# Substitutions in a minibinder against a Bacillaceae glutaredoxin family protein

The starting design was a 72-residue helical minibinder, and its target was a glutaredoxin family protein from Bacillaceae. All structures and outcomes here came from a structural model and remain unverified predictions.

Target sequence: MNKPILFTKRGCVPCSSLKRFLLTETELDYEEIDVDKEPQALEEYDIMSVPTVIIGDKRVTGFSPHEVMQLINEAK

Starting binder: QSYFYELAKRIFDNVRRKYRGEGSKEALKEAFKKTATNLFEDEAEDNGEGEEEKARYREMVDEWADEFAAQA

A model of the two together, with the target as the first chain:
């Protein structure tokens, strides 16, 4: 039971854009981790860049709504 | 005002869909306020806006929560 996770940081325009998409175009129930507040998450989850969305054992980096929707649909 | 208002309205509709038939009106309002405030404060950061403008966004979200919930 792995809840989807969105990794963000402060002042990240692509992060805000992706979050806006998730909050208005999807019903995904996700946890947000701000890597500035929880820097250990970068190493723990092997995060190379933000935004990153992890769903199950798959992930998408960058502002890629199409790929995120594919990931959401595959996790059903 | 029209950009943020329309965005808030879309967020409210999305949150309401998640809460269909399960939550109180107060729970719906709180979920909306938390969600909208989180996004609007991020957008304020993106634009280099400070605590004064963030406080204004929180006030707008509070007012819109009451308005949207009354219409639902």
């Amino acid at each position: 039971m792995n809840k989807p996770i969105l990794f963000t940081k402060r002042g990240c325009v692509p992060c805000s854009s992706l979050k806006r998409f998730l909050l208005t175009e999807t019903e995904l129930d996700y946890e947000e981790i701000d890597v500035d507040k929880e820097p250990q998450a970068l190493e723990e989850y092997d995060i190379m860049s933000v935004p990153t969305v992890i769903i199950g054992d798959k992930r998408v980096t960058g502002f890629s709504p199409h790929e995120v929707m594919q990931l959401i649909n595959e996790a059903k | 005002q029209s950009y943020f208002y329309e965005l808030a309205k879309r967020i409210f509709d999305n949150v309401r869909r998640k809460y269909r038939g399960e939550g109180s009106k107060e729970a719906l309002k709180e979920a909306f306020k938390k969600t909208a405030t989180n996004l609007f404060e991020d957008e304020a950061e993106d634009n280099g806006e400070g605590e004064e403008e963030k406080a204004r966004y929180r006030e707008m979200v509070d007012e819109w929560a009451d308005e949207f919930a009354a219409q639902a």

The binder's first two helices lay against a target helix and its flanking loops. Helix 1 ran along the target's Arg20 and Thr24 to Glu27. Helix 2 covered the target's Lys19, Arg20 and Leu23 and reached toward its Arg10, Val13 and Ser16. Each mutant was compared with the parent, the best design at that point, initially the starting binder.

## Leu39Tyr

The binder's Leu39, in helix 2, rested against the target's Lys19, Arg20 and Leu23. With tyrosine there, predicted affinity fell sharply. No reliable pose emerged, perhaps because a rigid phenol ring could not fit the space that held leucine.

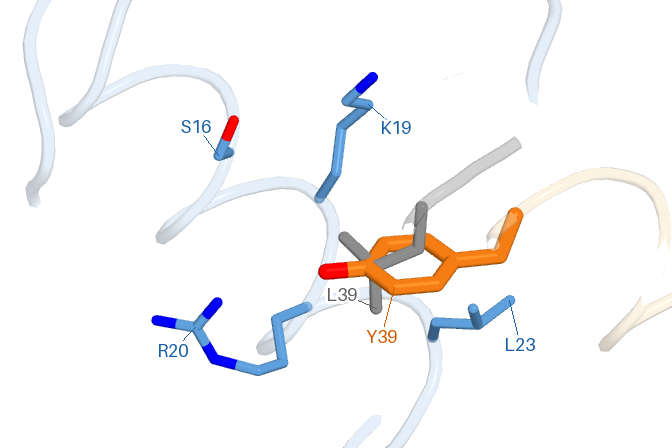
Leu39Tyr near target Ser16, Lys19, Arg20 and Leu23, with the old side chain gray, the new one orange and target residues blue. In every panel, a dashed line is a polar contact in that particular model; the description keeps to bonds found in a majority of the models.

## Leu7Phe

Phenylalanine replaced Leu7, a helix 1 residue lying against the target's Arg20. The mutant underperformed badly in silico. Its placement was uncertain, and the ring may have crowded the arginine.

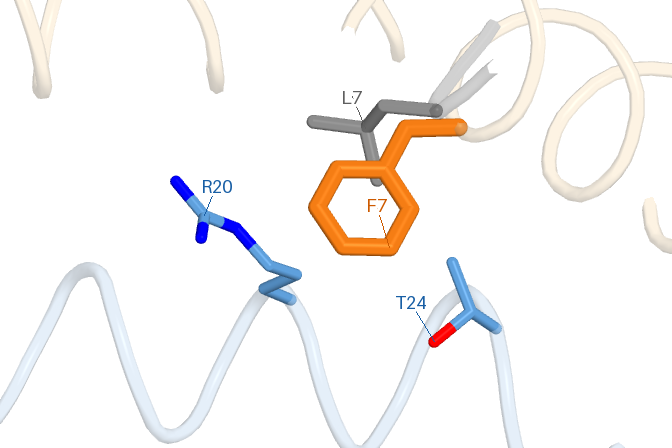
Leu7Phe beside target Arg20 and Thr24.

## Lys18Arg and Glu43Arg

In the parent, Lys18 leaned on the target's Glu27, and Glu43 formed a salt bridge with the target's Arg20. Changing both to arginine was predicted to impair binding severely. The complex was poorly defined. Repulsion between Arg43 and the target arginine was plausible, though neither substitution was tested alone.

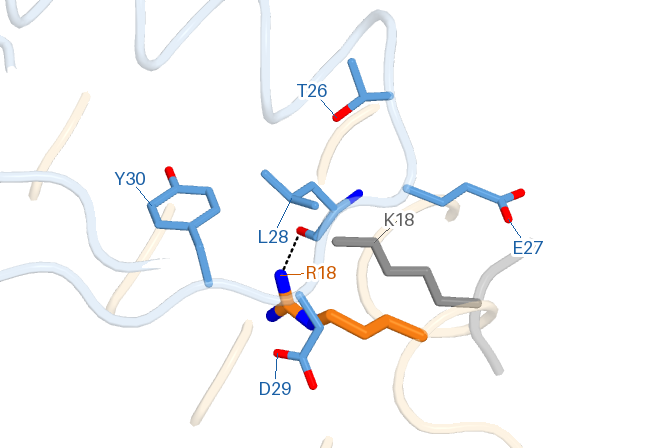
Lys18Arg near the target stretch from Thr26 to Tyr30.

## Thr35Val and Leu39Phe

Thr35 and Leu39 of helix 2 both touched the target's Leu23. With valine and phenylalanine in their places, predicted affinity fell steeply and no dependable pose remained. The ring at 39 echoed the tyrosine mutant, but valine's share was unknown.

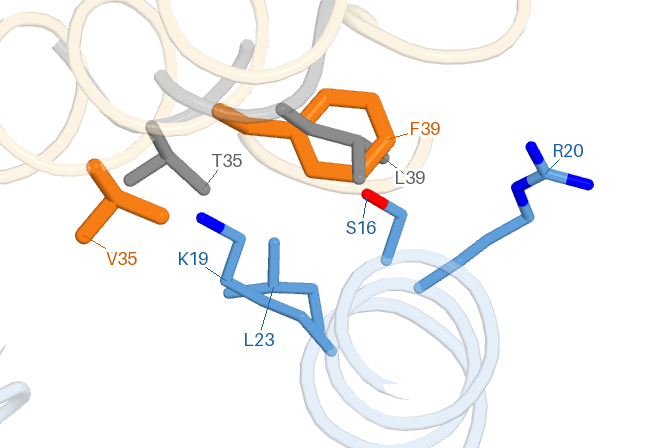
Thr35Val and Leu39Phe near target Lys19, Arg20 and Leu23.

## Tyr3Phe and Arg17Phe

Two helix 1 residues became phenylalanine: Tyr3, hydrogen-bonded to the target's Arg20, and Arg17, salt-bridged to its Glu27. This mutant underperformed in silico. Both rings lay against the same partners, suggesting that nonpolar contact did not make up for the lost polar bonds.

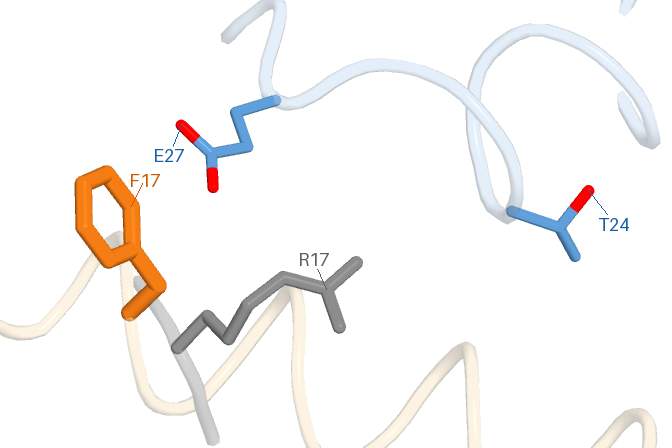
Arg17Phe beside target Thr24 and Glu27.

## Leu7His and Leu39Trp

The two binder leucines touching the target's Arg20 were exchanged for histidine and tryptophan. Predicted affinity fell a long way, and the model could not settle on a pose. Rings had already fared poorly at each position, so either could have been responsible.

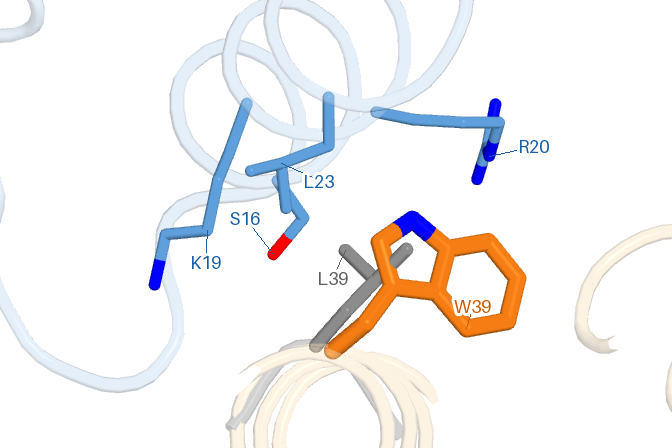
Leu39Trp, overlaid on the parent's pose, near target Lys19, Arg20 and Leu23.

## Ile11Gln

Ile11 of helix 1, which only grazed the target's Leu23 and Thr24, became glutamine. The substitution was predicted to impair binding greatly, leaving no trustworthy pose. Such light contacts hardly explained this; isoleucine may have supported the binder's own hydrophobic packing.

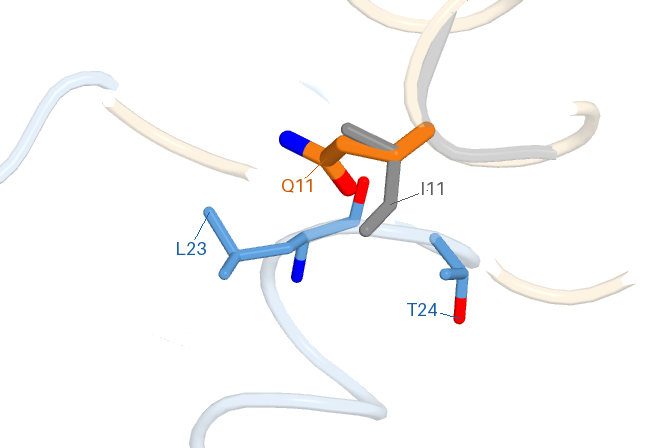
Ile11Gln, overlaid on the parent's pose, near target Leu23 and Thr24.

## Tyr3Phe

Made alone, Tyr3Phe removed just the hydroxyl from the residue that hydrogen-bonded to the target's Arg20. Predicted affinity fell. The ring still touched the arginine, so the lost hydrogen bond was the likely cost.

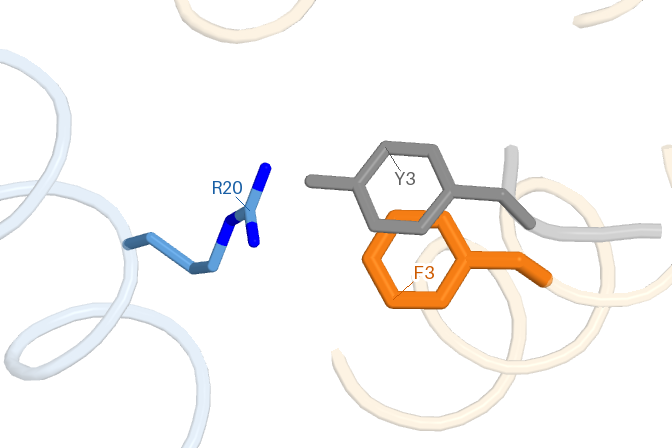
Tyr3Phe beside target Arg20.

## Asn38Lys

Lysine replaced Asn38, a helix 2 residue hydrogen-bonded to the target's Lys19. The mutant underperformed the parent in silico. Lys38 formed a salt bridge with the target's Glu32, and the binder's Asp46 gained a hydrogen bond to the target's Cys12 backbone. Placing a positive charge beside Lys19, in place of a hydrogen bond, probably outweighed both.

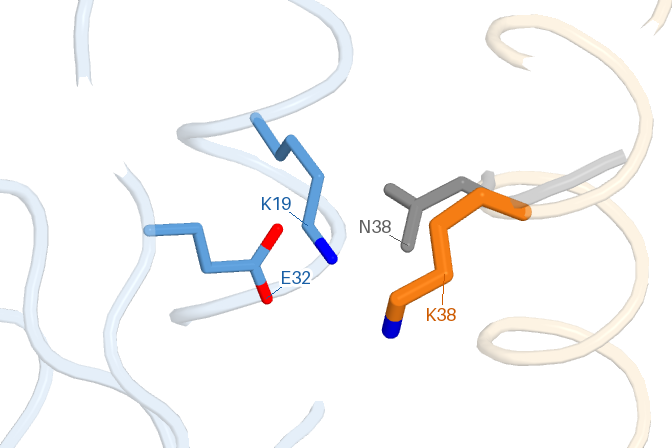
Asn38Lys near target Lys19 and Glu32.

## Asn14Thr and Lys54Tyr

Asn14 of helix 1 hydrogen-bonded to the target's Thr26 backbone, while Lys54 of helix 3 sat near the target's like-charged Arg10. With threonine and tyrosine substituted, predicted affinity fell heavily. Thr14 only brushed target Leu23 and Thr26, Tyr54 made no lasting contact, and the binder's Lys18 left Glu27. Losing the backbone bond may have loosened helix 1, although the two effects could not be separated.

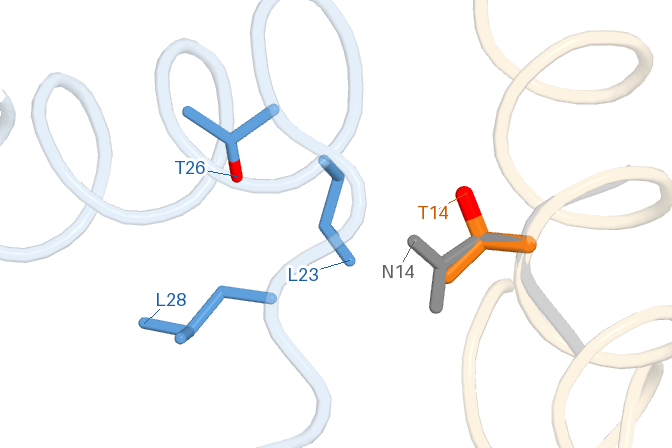
Asn14Thr near target Leu23, Thr26 and Leu28, with the old binder overlaid on the new pose.

## Asn38Ser

Asn38, the hydrogen-bond partner of the target's Lys19, was shortened to serine. This was predicted to improve binding, and the mutant became the parent. Ser38 kept the bond, and the binder's Asp46 gained one to the target's Cys12 backbone. The lysine mutant had gained that too, so the advantage probably depended on a small, neutral partner for Lys19.

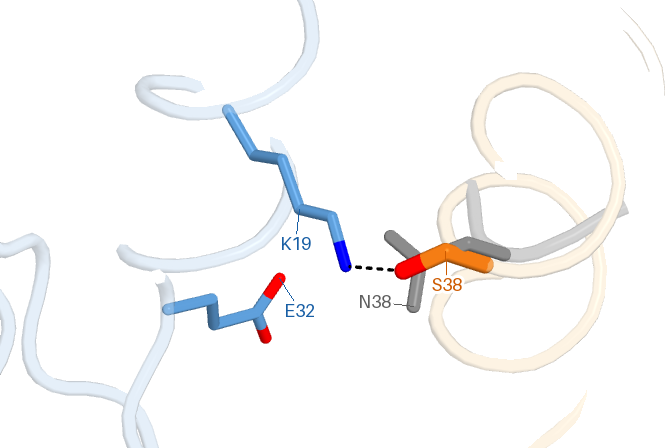
Asn38Ser near target Lys19 and Glu32.

## Arg10His and Asp46Tyr

The binder's Arg10 touched the target's Thr24 and salt-bridged to Glu25. Its Asp46 lay against target Val13 and hydrogen-bonded to Ser16 and the Cys12 backbone. The histidine and tyrosine mutant underperformed by a wide margin in silico, with no credible pose. Polar anchors on both helices had been replaced, and either loss might have sufficed.

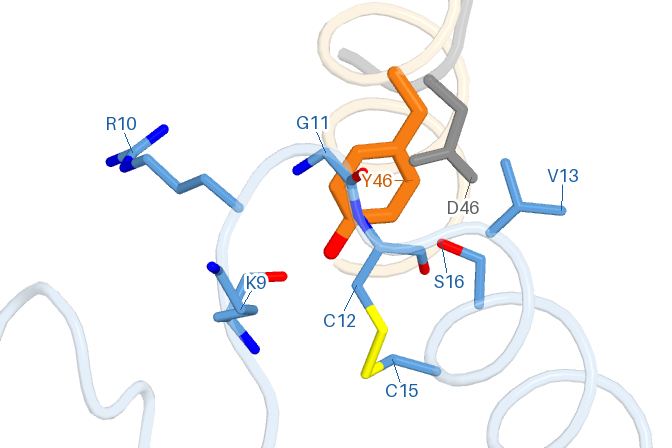
Asp46Tyr, overlaid on the parent's pose, near target Cys12, Val13 and Ser16.

## Leu39Lys

Leu39, still nestled among the target's Lys19, Arg20 and Leu23, became lysine. Predicted affinity fell drastically and the binding mode was unresolved. A positive charge between two basic residues was probably unfavorable. Together with the aromatic mutants, this suggested a need for a nonpolar side chain of moderate size.

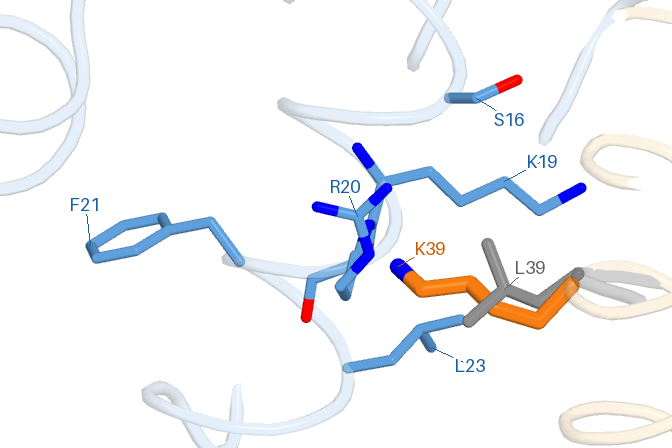
Leu39Lys, overlaid on the parent's pose, near target Lys19, Arg20 and Leu23.

## Asp42Leu

Leucine replaced Asp42 of helix 2, which salt-bridged to the target's Lys19 but also lay near its acidic Glu32. The change was predicted to impair binding strongly. Leu42 rested on the target's Ser16. The salt bridge had apparently been worth more than relief from the nearby like charge.

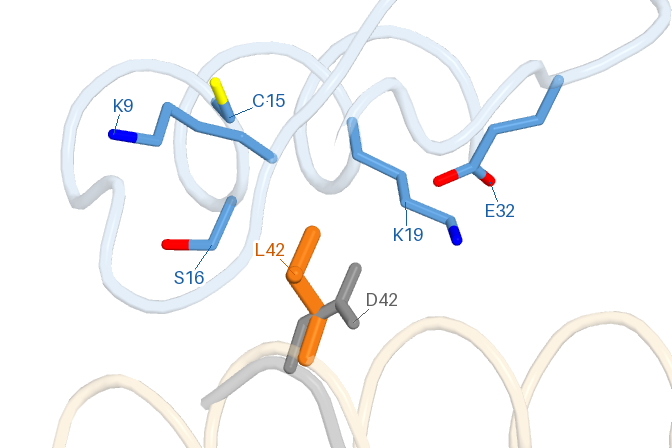
Asp42Leu near target Ser16, Lys19 and Glu32.

## Tyr19Ala and Glu45Asp

The binder's Tyr19 had no persistent target contact, and in this parent Glu45 only skimmed the target's Arg10 and Gly11. With alanine and aspartate substituted, the mutant outperformed the parent in silico, and both changes were carried forward. Ala19 and Asp45 engaged the target no more than their predecessors, so contacts did not explain the gain, and neither could be credited alone.

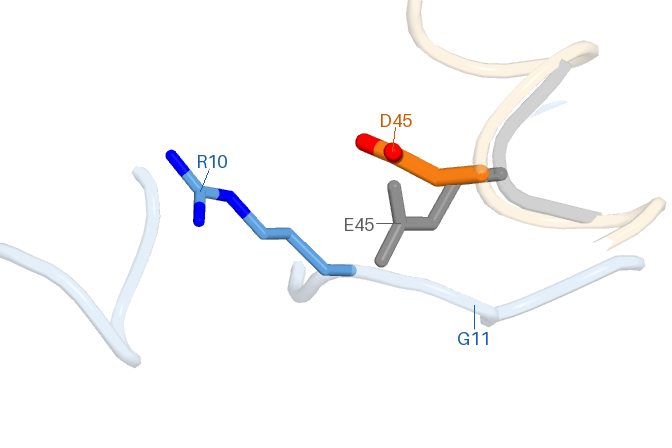
Glu45Asp near target Arg10 and Gly11.

## Asn14Glu

The binder's Asn14 now hydrogen-bonded to the backbone of target Leu23 and Thr26 and touched Thr24. On its conversion to glutamate, predicted affinity fell sharply and no reliable pose was found. Glutamate cannot donate hydrogen bonds to backbone carbonyls, and the earlier threonine may have been too short to reach them.

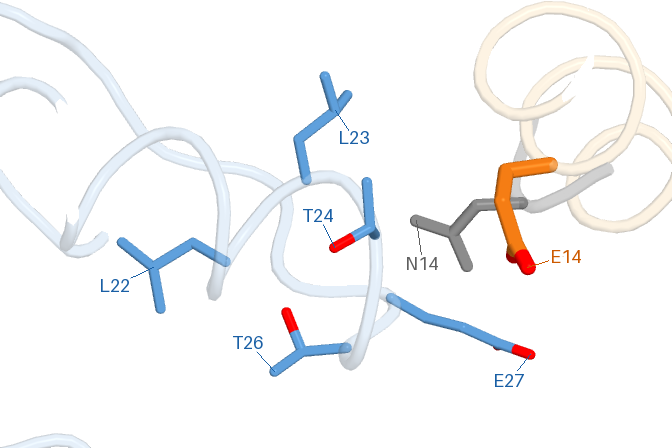
Asn14Glu near target Leu23, Thr24 and Thr26.

## Asp42Thr

Asp42, paired with the target's Lys19 and close to Glu32, was changed to threonine. The mutant greatly underperformed in silico. Thr42 touched target Ser16 and hydrogen-bonded to Lys19. As with leucine, the missing negative charge seemed the likely cause, and a neutral hydrogen bond did not compensate.

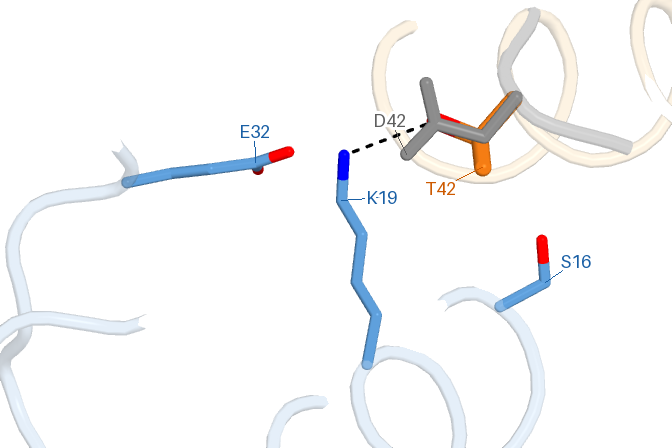
Asp42Thr near target Ser16, Lys19 and Glu32.

## Arg17Val and Leu39Phe

Valine replaced Arg17, by now only glancing off the target's Thr24 and Glu27, and phenylalanine replaced Leu39 against target Lys19, Arg20 and Leu23. The pair was predicted to impair binding severely, and the pose was uncertain. This matched every other ring at 39, leaving valine's own effect unknown.

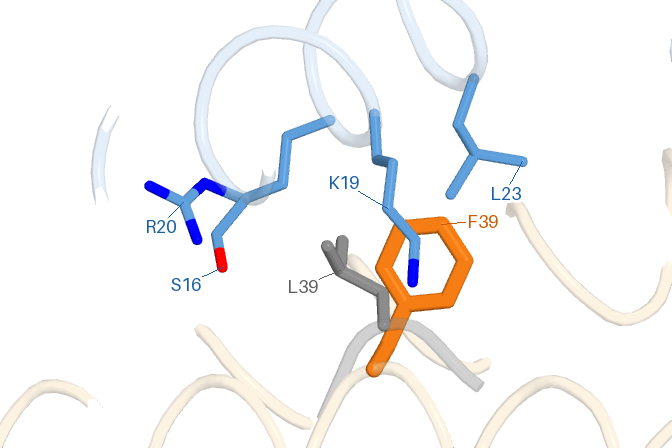
Leu39Phe near target Lys19, Arg20 and Leu23.

## Thr35Ala

Thr35, lying against the target's Leu23, was trimmed to alanine. Predicted affinity rose, and the substitution was kept. Ala35 still touched Leu23. A small, helix-favoring methyl group may have suited that nonpolar surface better than a branched side chain.

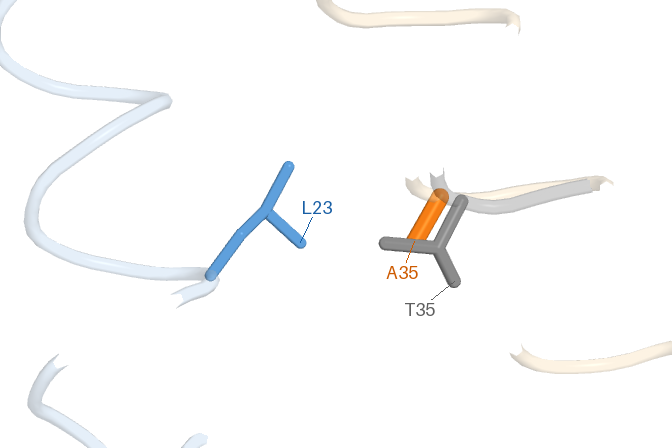
Thr35Ala beside target Leu23.

## What the predictions favor against this target

The best design carried Tyr19Ala, Thr35Ala, Asn38Ser and Glu45Asp. It far outperformed the starting binder in silico, with a confidently modelled interface.

Final binder: QSYFYELAKRIFDNVRRKARGEGSKEALKEAFKKAATSLFEDEADDNGEGEEEKARYREMVDEWADEFAAQA

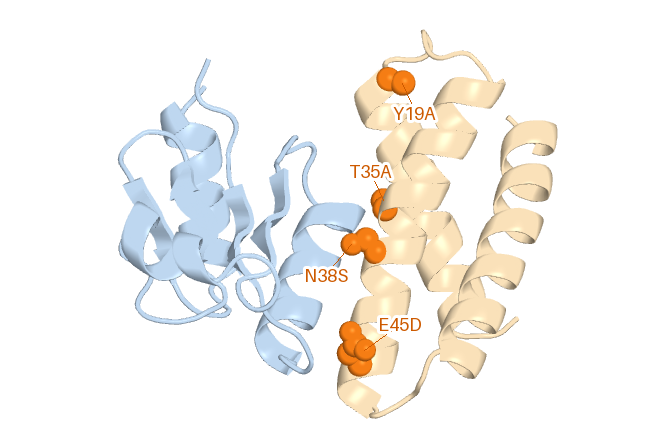
The whole final complex, with the target pale blue, the binder pale orange and side chains that differ from the start as orange spheres.

At the center, the predictions favored compact nonpolar binder residues: Leu39 against the target's Lys19 and Arg20, Leu7 against that same arginine, and Ala35 on Leu23. They also favored keeping Ile11 and Tyr3, although neither was among the final contacts.

Around this center, they favored complementary charge. Binder Asp42 paired with target Lys19, which also bonded to the small, neutral Ser38. In the final model, binder Glu43 and Asp45 paired with target Arg20 and Arg10, while binder Arg10 and Arg20 paired with target Glu25 and Glu27, though these bridges were not tested singly. Hydrogen bonds held the edges, from binder Asn14, Arg17 and Lys18 to the target backbone between Leu23 and Leu28, and from Asp46 to target Cys12 and Ser16.

The predictions disfavored aromatic rings at binder positions 7 and 39, positive charge at 38 or 39, a polar side chain at 11, replacing the amide at 14, and removing the negative charge at 42.